# Mutating a nanobody against a transposase, step by step

The target is a transposase, possibly a single domain of it.

Target sequence: MPPRNEALPTVMRRLAAGKMLMEGASVSDVAAQLHISENTVRKYRALMNEGGLESLRQMSVGGRSSVLDEAAMEWIAAALRGPASIHGFPSDAWTSNRLRELIRSRFGVSYSRVYTWQIATNLGLGHRLTKSRK

Starting nanobody, numbered straight along the chain rather than by an antibody scheme: EVQLVESGGGTVQPGGSLRLSCEVSGTVSSIRSSGWDRQAPGKQRELVATITSGGTTKYADSVKGRFAISRDKDKNTVYLEMNNLKPEDTAVYYCDVPYLRSGTGILSISWGQGTQVTVSS

Predicted complex (target, then binder):
């Protein structure tokens, strides 16, 4: 049986992060107070910018990610065949991070960098992703 | 499921304006975002503009400052205002709507049959 109570602490933590960010707390302060990574706080800030606190409530729950069907994959493939700049990025190059952001902004799901690379590879378009520099 | 009907296309002179509409029906609560794509004959489909649930917009560089996307949640309608139209804007314009399929963990996207925009030189 799926545990109902595990979702509530995560949703409550996301909402608390959102409220702190609305009040002007820094990413580092939110991360420290709520015992979550700064990367997680930045993800919550991005969702807040998209749809306010309700977007944090409506995130996928339980660590399981939704999957893209054939239509969604075809749309992503069409995007990768063109330059990244037509999707609002500052240059033409695709990277795993840019593909992650495209998928997050359009479909509302945050995949890992590894899975994002696998999506492109499964489309036969892995060569479109350049490696990011540190 | 989510169904879309685009309208508002037509033929205009360079420098003219058009407003496209996309009426969205079905399970509208499952919508993740809304956007407009376009496809000219013999060209790949390209994203023109997107809007998130919170109202954040993004545009292709070729249309920034000329096009504006907006949404009326009460009417479940997405708009694209197109100003200072150029011959290179000639294309079929498609509204697109990513959504979560009901009762599943499957993300999909819908788009309609499109509306033709022609900017004659």
């Amino acid at each position: 049986m799926p545990p109902r109570n595990e979702a509530l602490p995560t949703v409550m933590r996301r909402l608390a992060a959102g409220k702190m960010l609305m009040e002007g707390a820094s990413v580092s302060d939110v991360a420290a107070q709520l015992h979550i990574s700064e990367n997680t706080v930045r993800k919550y800030r991005a969702l807040m910018n998209e749809g306010g606190l309700e977007s944090l409530r409506q995130m996928s729950v339980g660590g399981r990610s939704s999957v893209l069907d054939e239509a969604a994959m075809e749309w992503i493939a069409a995007a990768l065949r063109g330059p990244a700049s037509i999707h609002g990025f500052p240059s033409d190059a695709w990277t795993s991070n840019r593909l992650r952001e495209l998928i997050r902004s359009r479909f509302g799901v945050s995949y890992s960098r590894v899975y994002t690379w696998q999506i492109a590879t499964n489309l036969g378009l892995g060569h479109r992703l350049t490696k990011s520099r540190k | 499921e989510v169904q879309l009907v685009e309208s508002g296309g037509g033929t205009v002179q360079p420098g003219g304006s058009l407003r496209l509409s996309c009426e969205v029906s079905g399970t509208v609560s499952s919508i993740r975002s809304s956007g407009w794509d376009r496809q000219a004959p013999g060209k790949q489909r390209e994203l023109v503009a997107t809007i998130t649930s919170g109202g954040t917009t993004k545009y292709a560089d070729s249309v920034k400052g000329r096009f504006a996307i907006s949404r009326d949640k009460d009417k479940n309608t997405v708009y694209l205002e197109m100003n200072n139209l150029k011959p290179e804007d000639t294309a079929v314009y498609y509204c697109d709507v990513p959504y979560l399929r009901s009762g599943t963990g499957i993300l999909s996207i819908s788009w309609g049959q499109g509306t033709q925009v022609t900017v004659s030189s």

Every structure and every change in binding described here was calculated; none was measured at the bench.

## S34R, L107I and I109V

Ser34 in CDR1 made only slight contact with the target's Arg106. The two CDR3 residues did much more. Leu107 packed against Ser66, Leu68, Phe107 and Val109 of the target and paired backbone to backbone with Val67 and Asp69, while Ile109 sat on Ala71, Trp75 and Phe107.

With all three mutations in place, predicted affinity fell sharply, and the template stayed as it was. The model no longer settled on a reliable binding position, so there are no new contacts to read. One plausible factor is the large, charged arginine replacing a small serine, but the three changes can't be separated.

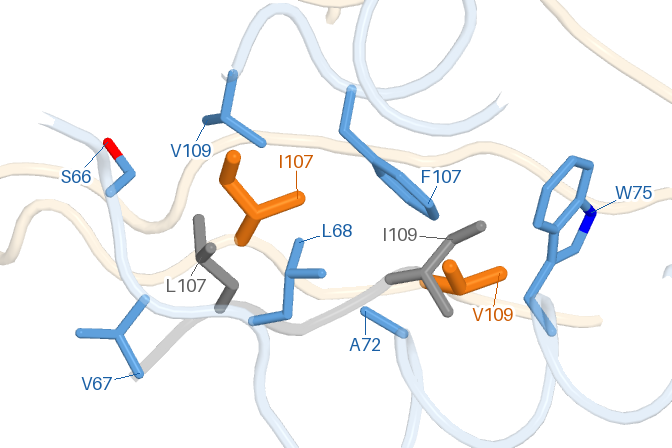
Close-up of L107I and I109V with target residues Ser66, Val67, Leu68, Ala72, Trp75, Phe107 and Val109; the old side chains are gray, the new ones orange and the target blue. Here and below, any dashes link polar atoms that lie close in one sampled model; only those that persist from model to model count as bonds in the text.

## G105N and S108N

Both positions are in CDR3. The backbone of Gly105 hydrogen-bonded to the target's Ser66 and paired with the backbone of Val67. The side chain of Ser108 hydrogen-bonded to Asp69.

Predicted affinity dropped steeply, so this pair was not carried forward. Asn105 kept the backbone pairing with Val67 and its side chain reached the backbone of Ser65. Asn108 still lay against Asp69 but no longer hydrogen-bonded to it. That lost polar contact may be part of the cost, though this step alone can't assign it.

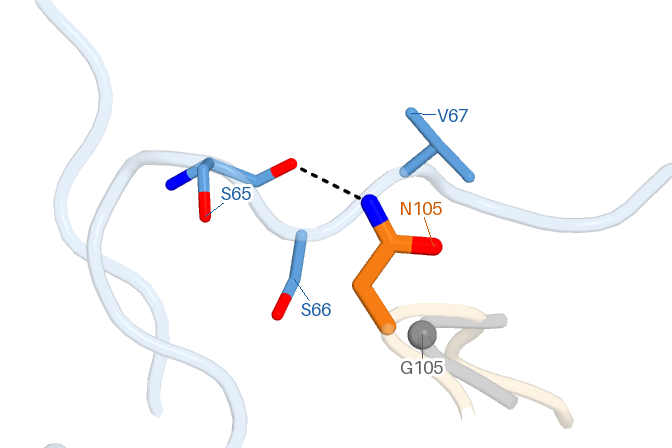
Close-up of G105N with target residues Ser65, Ser66 and Val67.

## S34P, L100T and R101V

Ser34 and Leu100 (CDR3) were minor players, brushing the target's Arg106 and Ser66 respectively. Arg101, also in CDR3, formed a salt bridge with Asp69.

The result was another large fall in predicted affinity, with no trustworthy placement of the variant, and the template was unchanged. Valine has no charge to offer Asp69, so losing the salt bridge probably hurt, but proline in CDR1 could also have contributed.

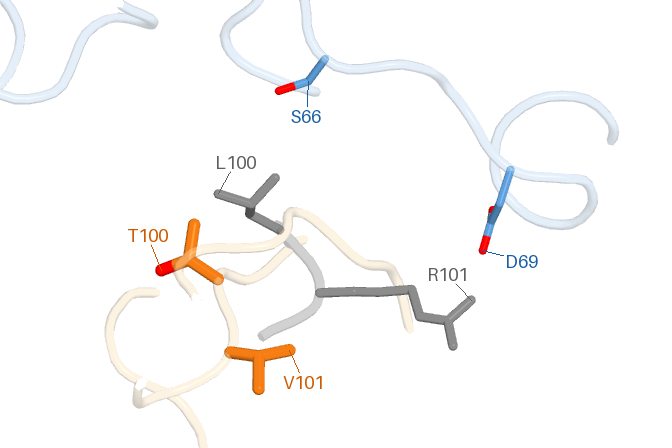
Close-up of R101V and L100T, the variant laid onto the earlier design's pose, with target residues Ser66 and Asp69.

## S33A and I106H

Ser33 in CDR1 packed on the target's Arg106 and hydrogen-bonded to both its side chain and its backbone. Ile106 in CDR3 packed on Asp69.

Predicted affinity went down heavily and the binding position became uncertain, leaving the template in place. Alanine's side chain cannot hydrogen-bond, which likely cost the contacts at Arg106. What histidine did at 106 can't be told from this pair.

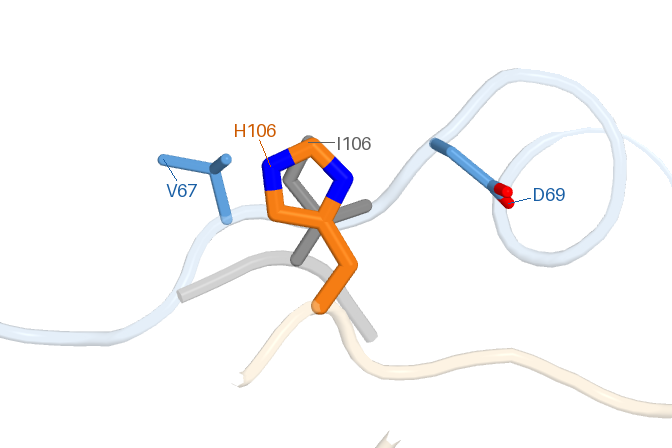
Close-up of I106H, the variant laid onto the earlier design's pose, with target residues Val67 and Asp69.

## D96G, G105D and S108V

Three CDR3 positions changed together. Asp96 held a salt bridge with the target's Arg106, Gly105 made its backbone bonds to Ser66 and Val67, and Ser108 hydrogen-bonded to Asp69.

Again the template survived: predicted affinity fell by a wide margin and no dependable pose emerged. Glycine and valine have no side-chain polar group, so the partnerships with Arg106 and Asp69 were probably both lost. Whether aspartate at 105 added to the damage is unknown.

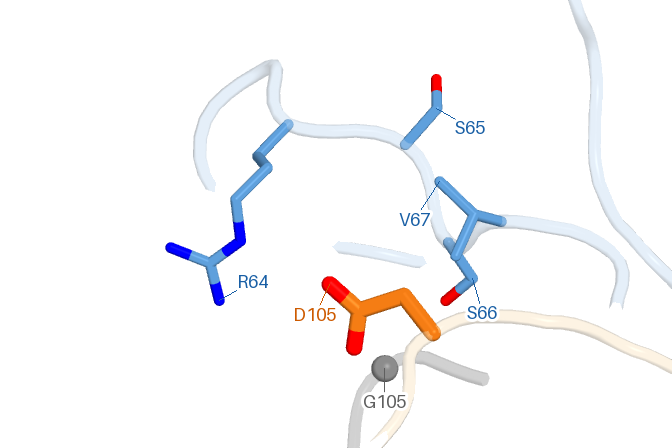
Close-up of G105D, the variant laid onto the earlier design's pose, with target residues Arg64, Ser65, Ser66 and Val67.

## G54R and L107E

Gly54 in CDR2 came only marginally near the target's Glu50. Leu107 was still the buried CDR3 residue among Ser66, Leu68, Phe107 and Val109, with its backbone paired to Val67 and Asp69.

This combination lowered predicted affinity sharply and was dropped, the model being unable to place it with confidence. A negative charge is a poor match for the largely hydrophobic surroundings of position 107, which may explain much of the fall, although G54R was present too.

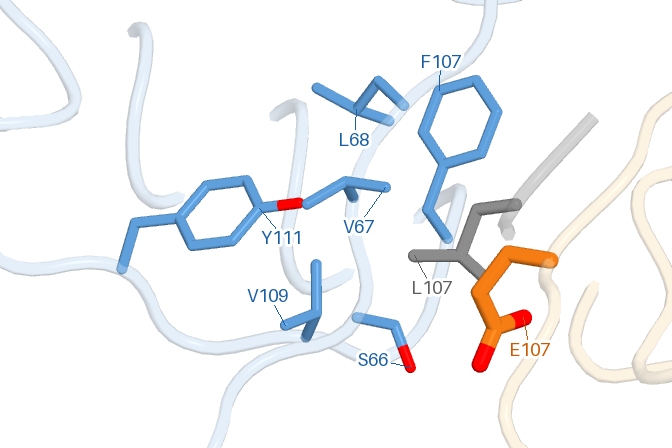
Close-up of L107E, the variant laid onto the earlier design's pose, with target residues Ser66, Val67, Leu68, Phe107, Val109 and Tyr111.

## S34P, T52A, P98L and L107I

Ser34 and Thr52 (CDR2) had only light contact with the target, at Arg106 and Glu50. Pro98 in CDR3 packed on Arg106 and Phe107, and Leu107 filled its usual place.

Predicted affinity fell far below the template's, which therefore remained. No firm pose was available, and four simultaneous changes leave the cause open. Leucine and isoleucine are similarly greasy, so hydrophobicity alone does not account for the result.

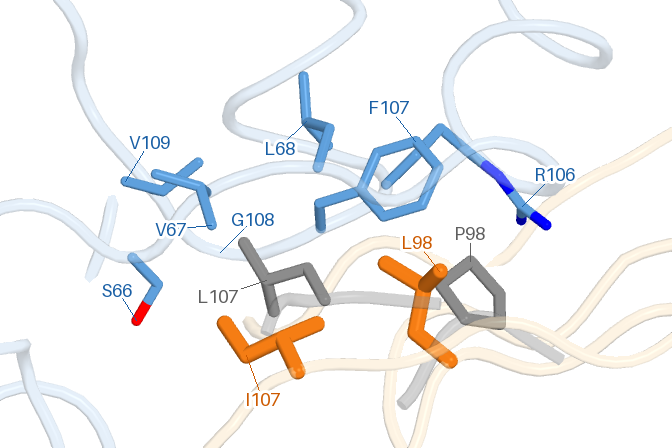
Close-up of L107I and P98L, the variant laid onto the earlier design's pose, with target residues Ser66, Val67, Leu68, Arg106, Phe107, Gly108 and Val109.

## S53D and R101K

Ser53 in CDR2 grazed the target's Glu50. Arg101 was the CDR3 partner of Asp69.

Here predicted affinity rose, and the double mutant became the new template. Lys101 kept the salt bridge with Asp69, as its positive charge allows. Asp53 had no lasting contact with the target. The contacts therefore show why the change at 101 was tolerated, but not where the gain came from.

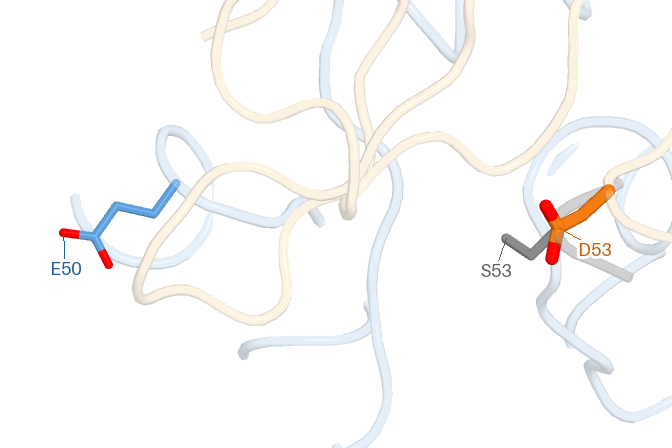
Close-up of S53D with target residue Glu50.

## S33W, K58Y, P98W and G105V

Starting from the template with Asp53 and Lys101, four positions changed. Ser33 bonded to and packed on the target's Arg106, Lys58 in CDR2 formed a salt bridge with Glu101, Pro98 packed on Arg106 and Phe107, and Gly105 paired its backbone with Val67.

Predicted affinity collapsed, and the template was kept. The nanobody had moved to another part of the target. Trp33 now packed on Ala16, Lys19, Met20 and Glu23, also hydrogen-bonding to Glu23, and Trp98 lay on Met12, Leu15, Ala16 and Lys19. Tyr58 packed on Met22, Gly52 and Leu53, with a hydrogen bond to the backbone of Leu53; Val105 touched nothing steadily. Two bulky aromatic tryptophans may have favored the different surface.

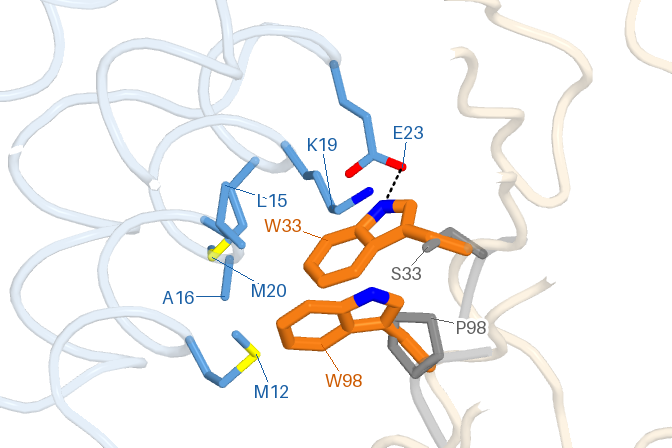
Close-up of S33W and P98W, the old binder laid onto the new pose, with target residues Met12, Leu15, Ala16, Lys19, Met20 and Glu23.

## R32I, Y59R and I109L

Arg32 in CDR1 packed on the target's Phe107. Tyr59 in CDR2 lightly touched Ser85, Ile86 and Gly88, and Ile109 packed on Ala71 and Trp75.

The template held its place, since predicted affinity fell a long way and the pose was lost. Ile109 and its leucine replacement are both hydrophobic, and the other two changes swapped charge and size elsewhere. The contacts don't reveal which one mattered.

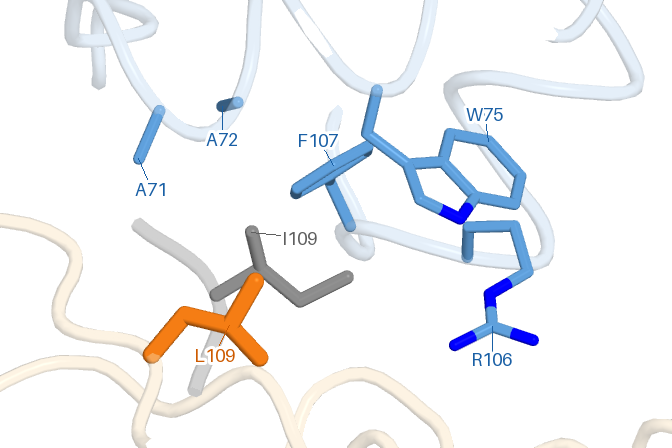
Close-up of I109L, the variant laid onto the earlier design's pose, with target residues Ala71, Ala72, Trp75, Arg106 and Phe107.

## K58W, P98M and L107D

Lys58 paired with the target's Glu101, Pro98 covered Arg106 and Phe107, and Leu107 packed among Ser66, Leu68, Phe107 and Val109.

Predicted affinity was greatly reduced, with no reliable pose, and the mutations were discarded. Tryptophan removes the positive charge facing Glu101, and aspartate brings a charge into a mostly hydrophobic site. Either could plausibly have done harm.

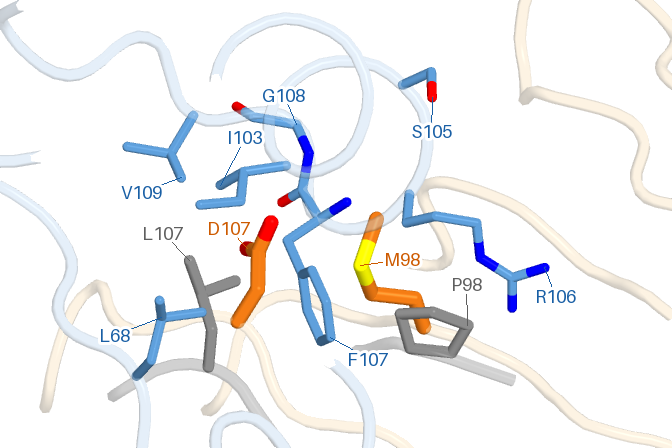
Close-up of L107D and P98M, the variant laid onto the earlier design's pose, with target residues Leu68, Ile103, Ser105, Arg106, Phe107, Gly108 and Val109.

## T52L and L107D

In this template Thr52 packed on the target's Ser105. Leu107 had the same packing and backbone pairing as before.

Once more there was a severe drop in predicted affinity, no settled pose and no change of template. The charge of aspartate at 107 is again a reasonable suspect, but T52L came with it.

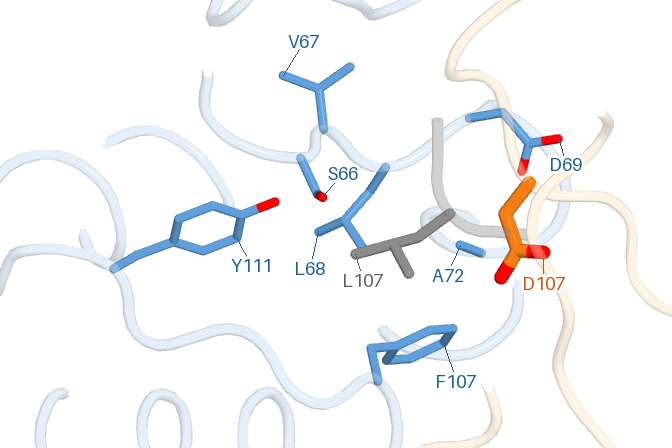
Close-up of L107D, the variant laid onto the earlier design's pose, with target residues Ser66, Val67, Leu68, Asp69, Ala72, Phe107 and Tyr111.

## G105N and I106T

Gly105 paired its backbone with the target's Val67, and its neighbor Ile106 packed on Asp69.

Predicted affinity stayed about level, so the template was not replaced. Asn105 preserved the pairing with Val67, and its polar side chain added hydrogen bonds to Ser66 and to the backbones of Arg64 and Ser65. Thr106 packed on Val67 and Asp69. Extra hydrogen bonds did not translate into a predicted gain, and the contacts don't say why.

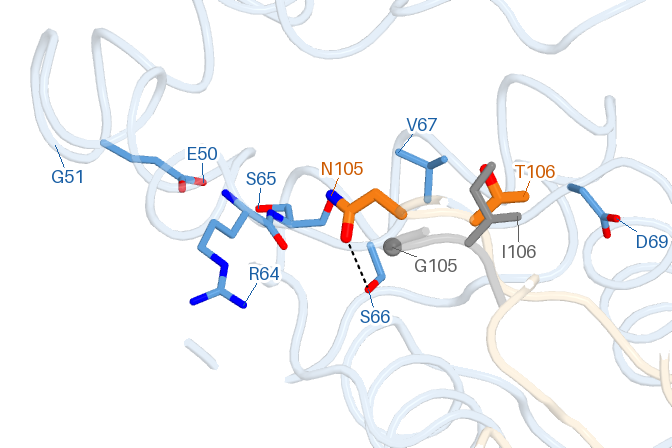
Close-up of G105N and I106T with target residues Glu50, Gly51, Arg64, Ser65, Ser66, Val67 and Asp69.

## T52S and P98A

Thr52 packed on the target's Ser105, and Pro98 on Arg106 and Phe107.

Predicted affinity fell plainly, though less drastically than in the steps that lost their pose, and the template was retained. Ser52 lost its steady contact, perhaps because it is smaller than threonine. Ala98 kept Phe107 but let go of Arg106, while Arg32 gained a hydrogen bond to the backbone of Phe107.

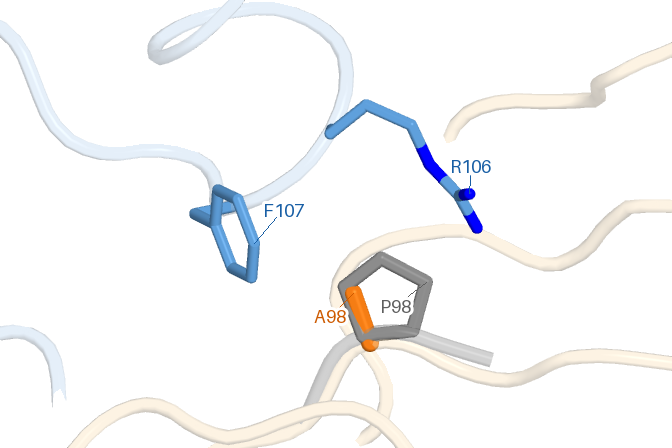
Close-up of P98A with target residues Arg106 and Phe107.

## V28I, T52Y and K58R

Val28 in CDR1 had no steady contact. Thr52 packed on the target's Ser105, and Lys58 formed its salt bridge with Glu101.

The triple mutant was predicted to bind far more weakly and was set aside. The nanobody shifted: Tyr52 still packed on Ser105, but Arg58 lay on His87 instead of pairing with Glu101. Arg32 lost Phe107, Gly105 lost its backbone pairing with Val67, and Ile109 lost Ala71. New packing on Arg81, Ala79 and Gly108 did not make up for this. The much larger tyrosine may have pushed the binder out of place.

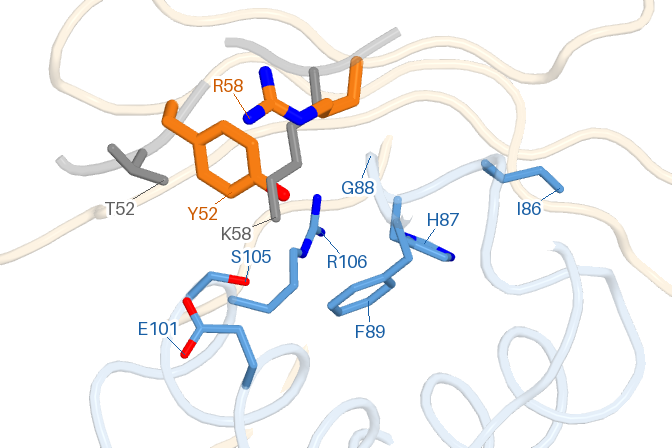
Close-up of K58R and T52Y with target residues Ile86, His87, Gly88, Phe89, Glu101, Ser105 and Arg106.

## P98A, G105N and I106T

This step joined P98A to the pair G105N and I106T. In the template, Pro98 packed on the target's Arg106 and Phe107, Gly105 paired with Val67, and Ile106 packed on Asp69.

Predicted affinity rose, and the triple mutant became the template. Ala98 kept Phe107; Asn105 kept Val67 and added packing and a hydrogen bond at Ser66, plus one to the backbone of Ser65; Thr106 stayed on Asp69. Arg32 also bonded to the backbones of Phe107 and Gly108. Because the pair alone had left affinity level on the same template, P98A appears to make the difference in this setting, possibly because the smaller side chain leaves room for its neighbors.

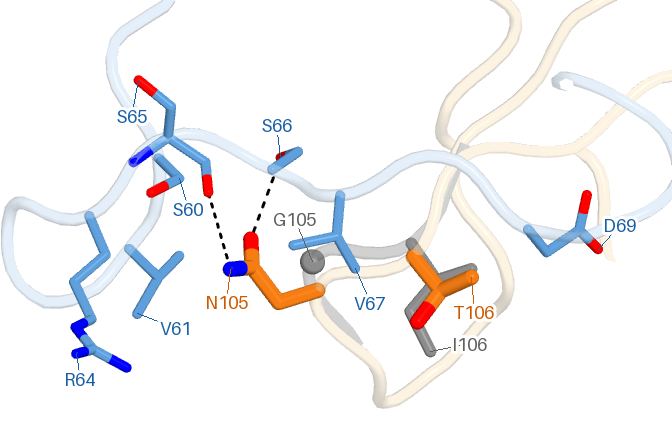
Close-up of G105N and I106T with target residues Ser60, Val61, Arg64, Ser65, Ser66, Val67 and Asp69.

## V28I, D53S, K58R and D96Q

Val28 and Asp53 had no steady contact. Lys58 paired with the target's Glu101, and Asp96 with Arg106. D53S restored the serine of the starting design.

Predicted affinity rose again, and all four mutations were carried forward. Arg58 kept the salt bridge, packed on Gly88, Phe89 and Glu101, and hydrogen-bonded to the backbones of His87 and Gly88. Gln96 exchanged its salt bridge for hydrogen bonds to Arg106 and its backbone, while Asp37 in the framework took up a salt bridge with that arginine. Arginine's larger polar group probably helped at 58, but no single mutation was isolated.

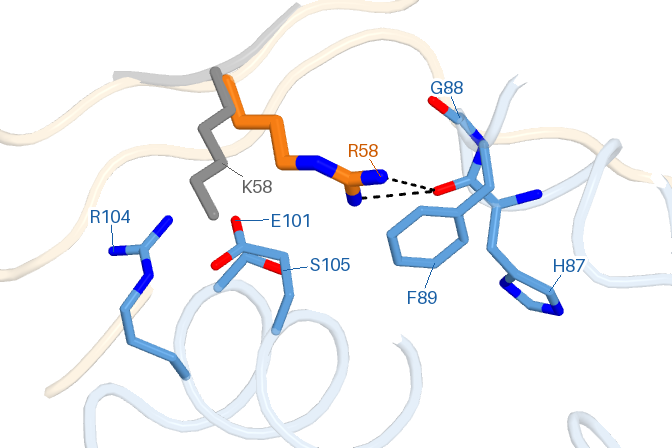
Close-up of K58R, the old binder laid onto the new pose, with target residues His87, Gly88, Phe89, Glu101, Arg104 and Ser105.

## The best design and what this target wants

The last template was the best overall, with a large predicted gain over the start. It carries V28I, K58R, D96Q, P98A, R101K, G105N and I106T.

Final sequence: EVQLVESGGGTVQPGGSLRLSCEVSGTISSIRSSGWDRQAPGKQRELVATITSGGTTRYADSVKGRFAISRDKDKNTVYLEMNNLKPEDTAVYYCQVAYLKSGTNTLSISWGQGTQVTVSS

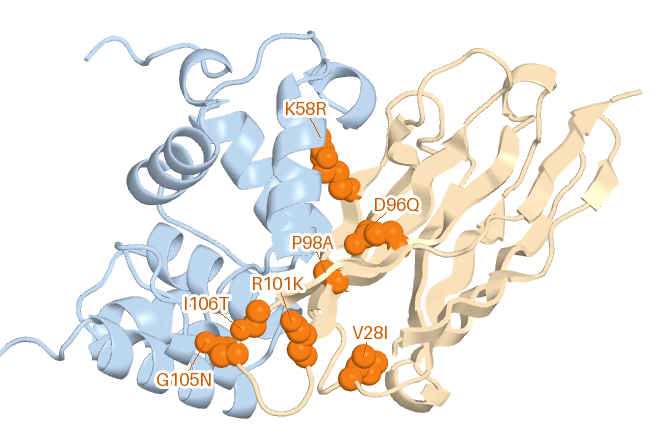
The whole final complex, with the target pale blue, the binder pale orange and the side chains that differ from the start shown as orange spheres.

The predictions favor a CDR3 that lies along the target's Ser66 to Asp69 stretch and reaches Phe107 and Trp75. Position 107 favors leucine: isoleucine, aspartate and glutamate all accompanied steep falls, though never alone. Isoleucine is likewise the safest choice at 109, where valine and leucine appeared only in failed combinations.

Around Asp69, a positive charge at 101 is favored, with lysine serving well, and serine at 108 keeps a hydrogen bond that asparagine lost. Position 105 accepts asparagine, and 106 accepts threonine. Small alanine suits 98 when paired with those two, whereas leucine, methionine and tryptophan there appeared only in poor combinations.

Near Glu101, position 58 wants a positive charge. Arginine made the richer contacts in the best design, yet it also appeared in the shifted variant with T52Y, so its benefit depends on the pose. For Arg106, a polar residue at 96 is favored; glutamine shows that a negative charge there is not essential. Serine at 33 is worth keeping, as is threonine at 52, where alanine, leucine, serine and tyrosine all came with losses.

What the predictions advise against is a charge at 107, an uncharged residue at 58 or 101, and bulky aromatics at 33 and 98. Most of these warnings come from combined mutations, so they are best treated as leads to test one at a time.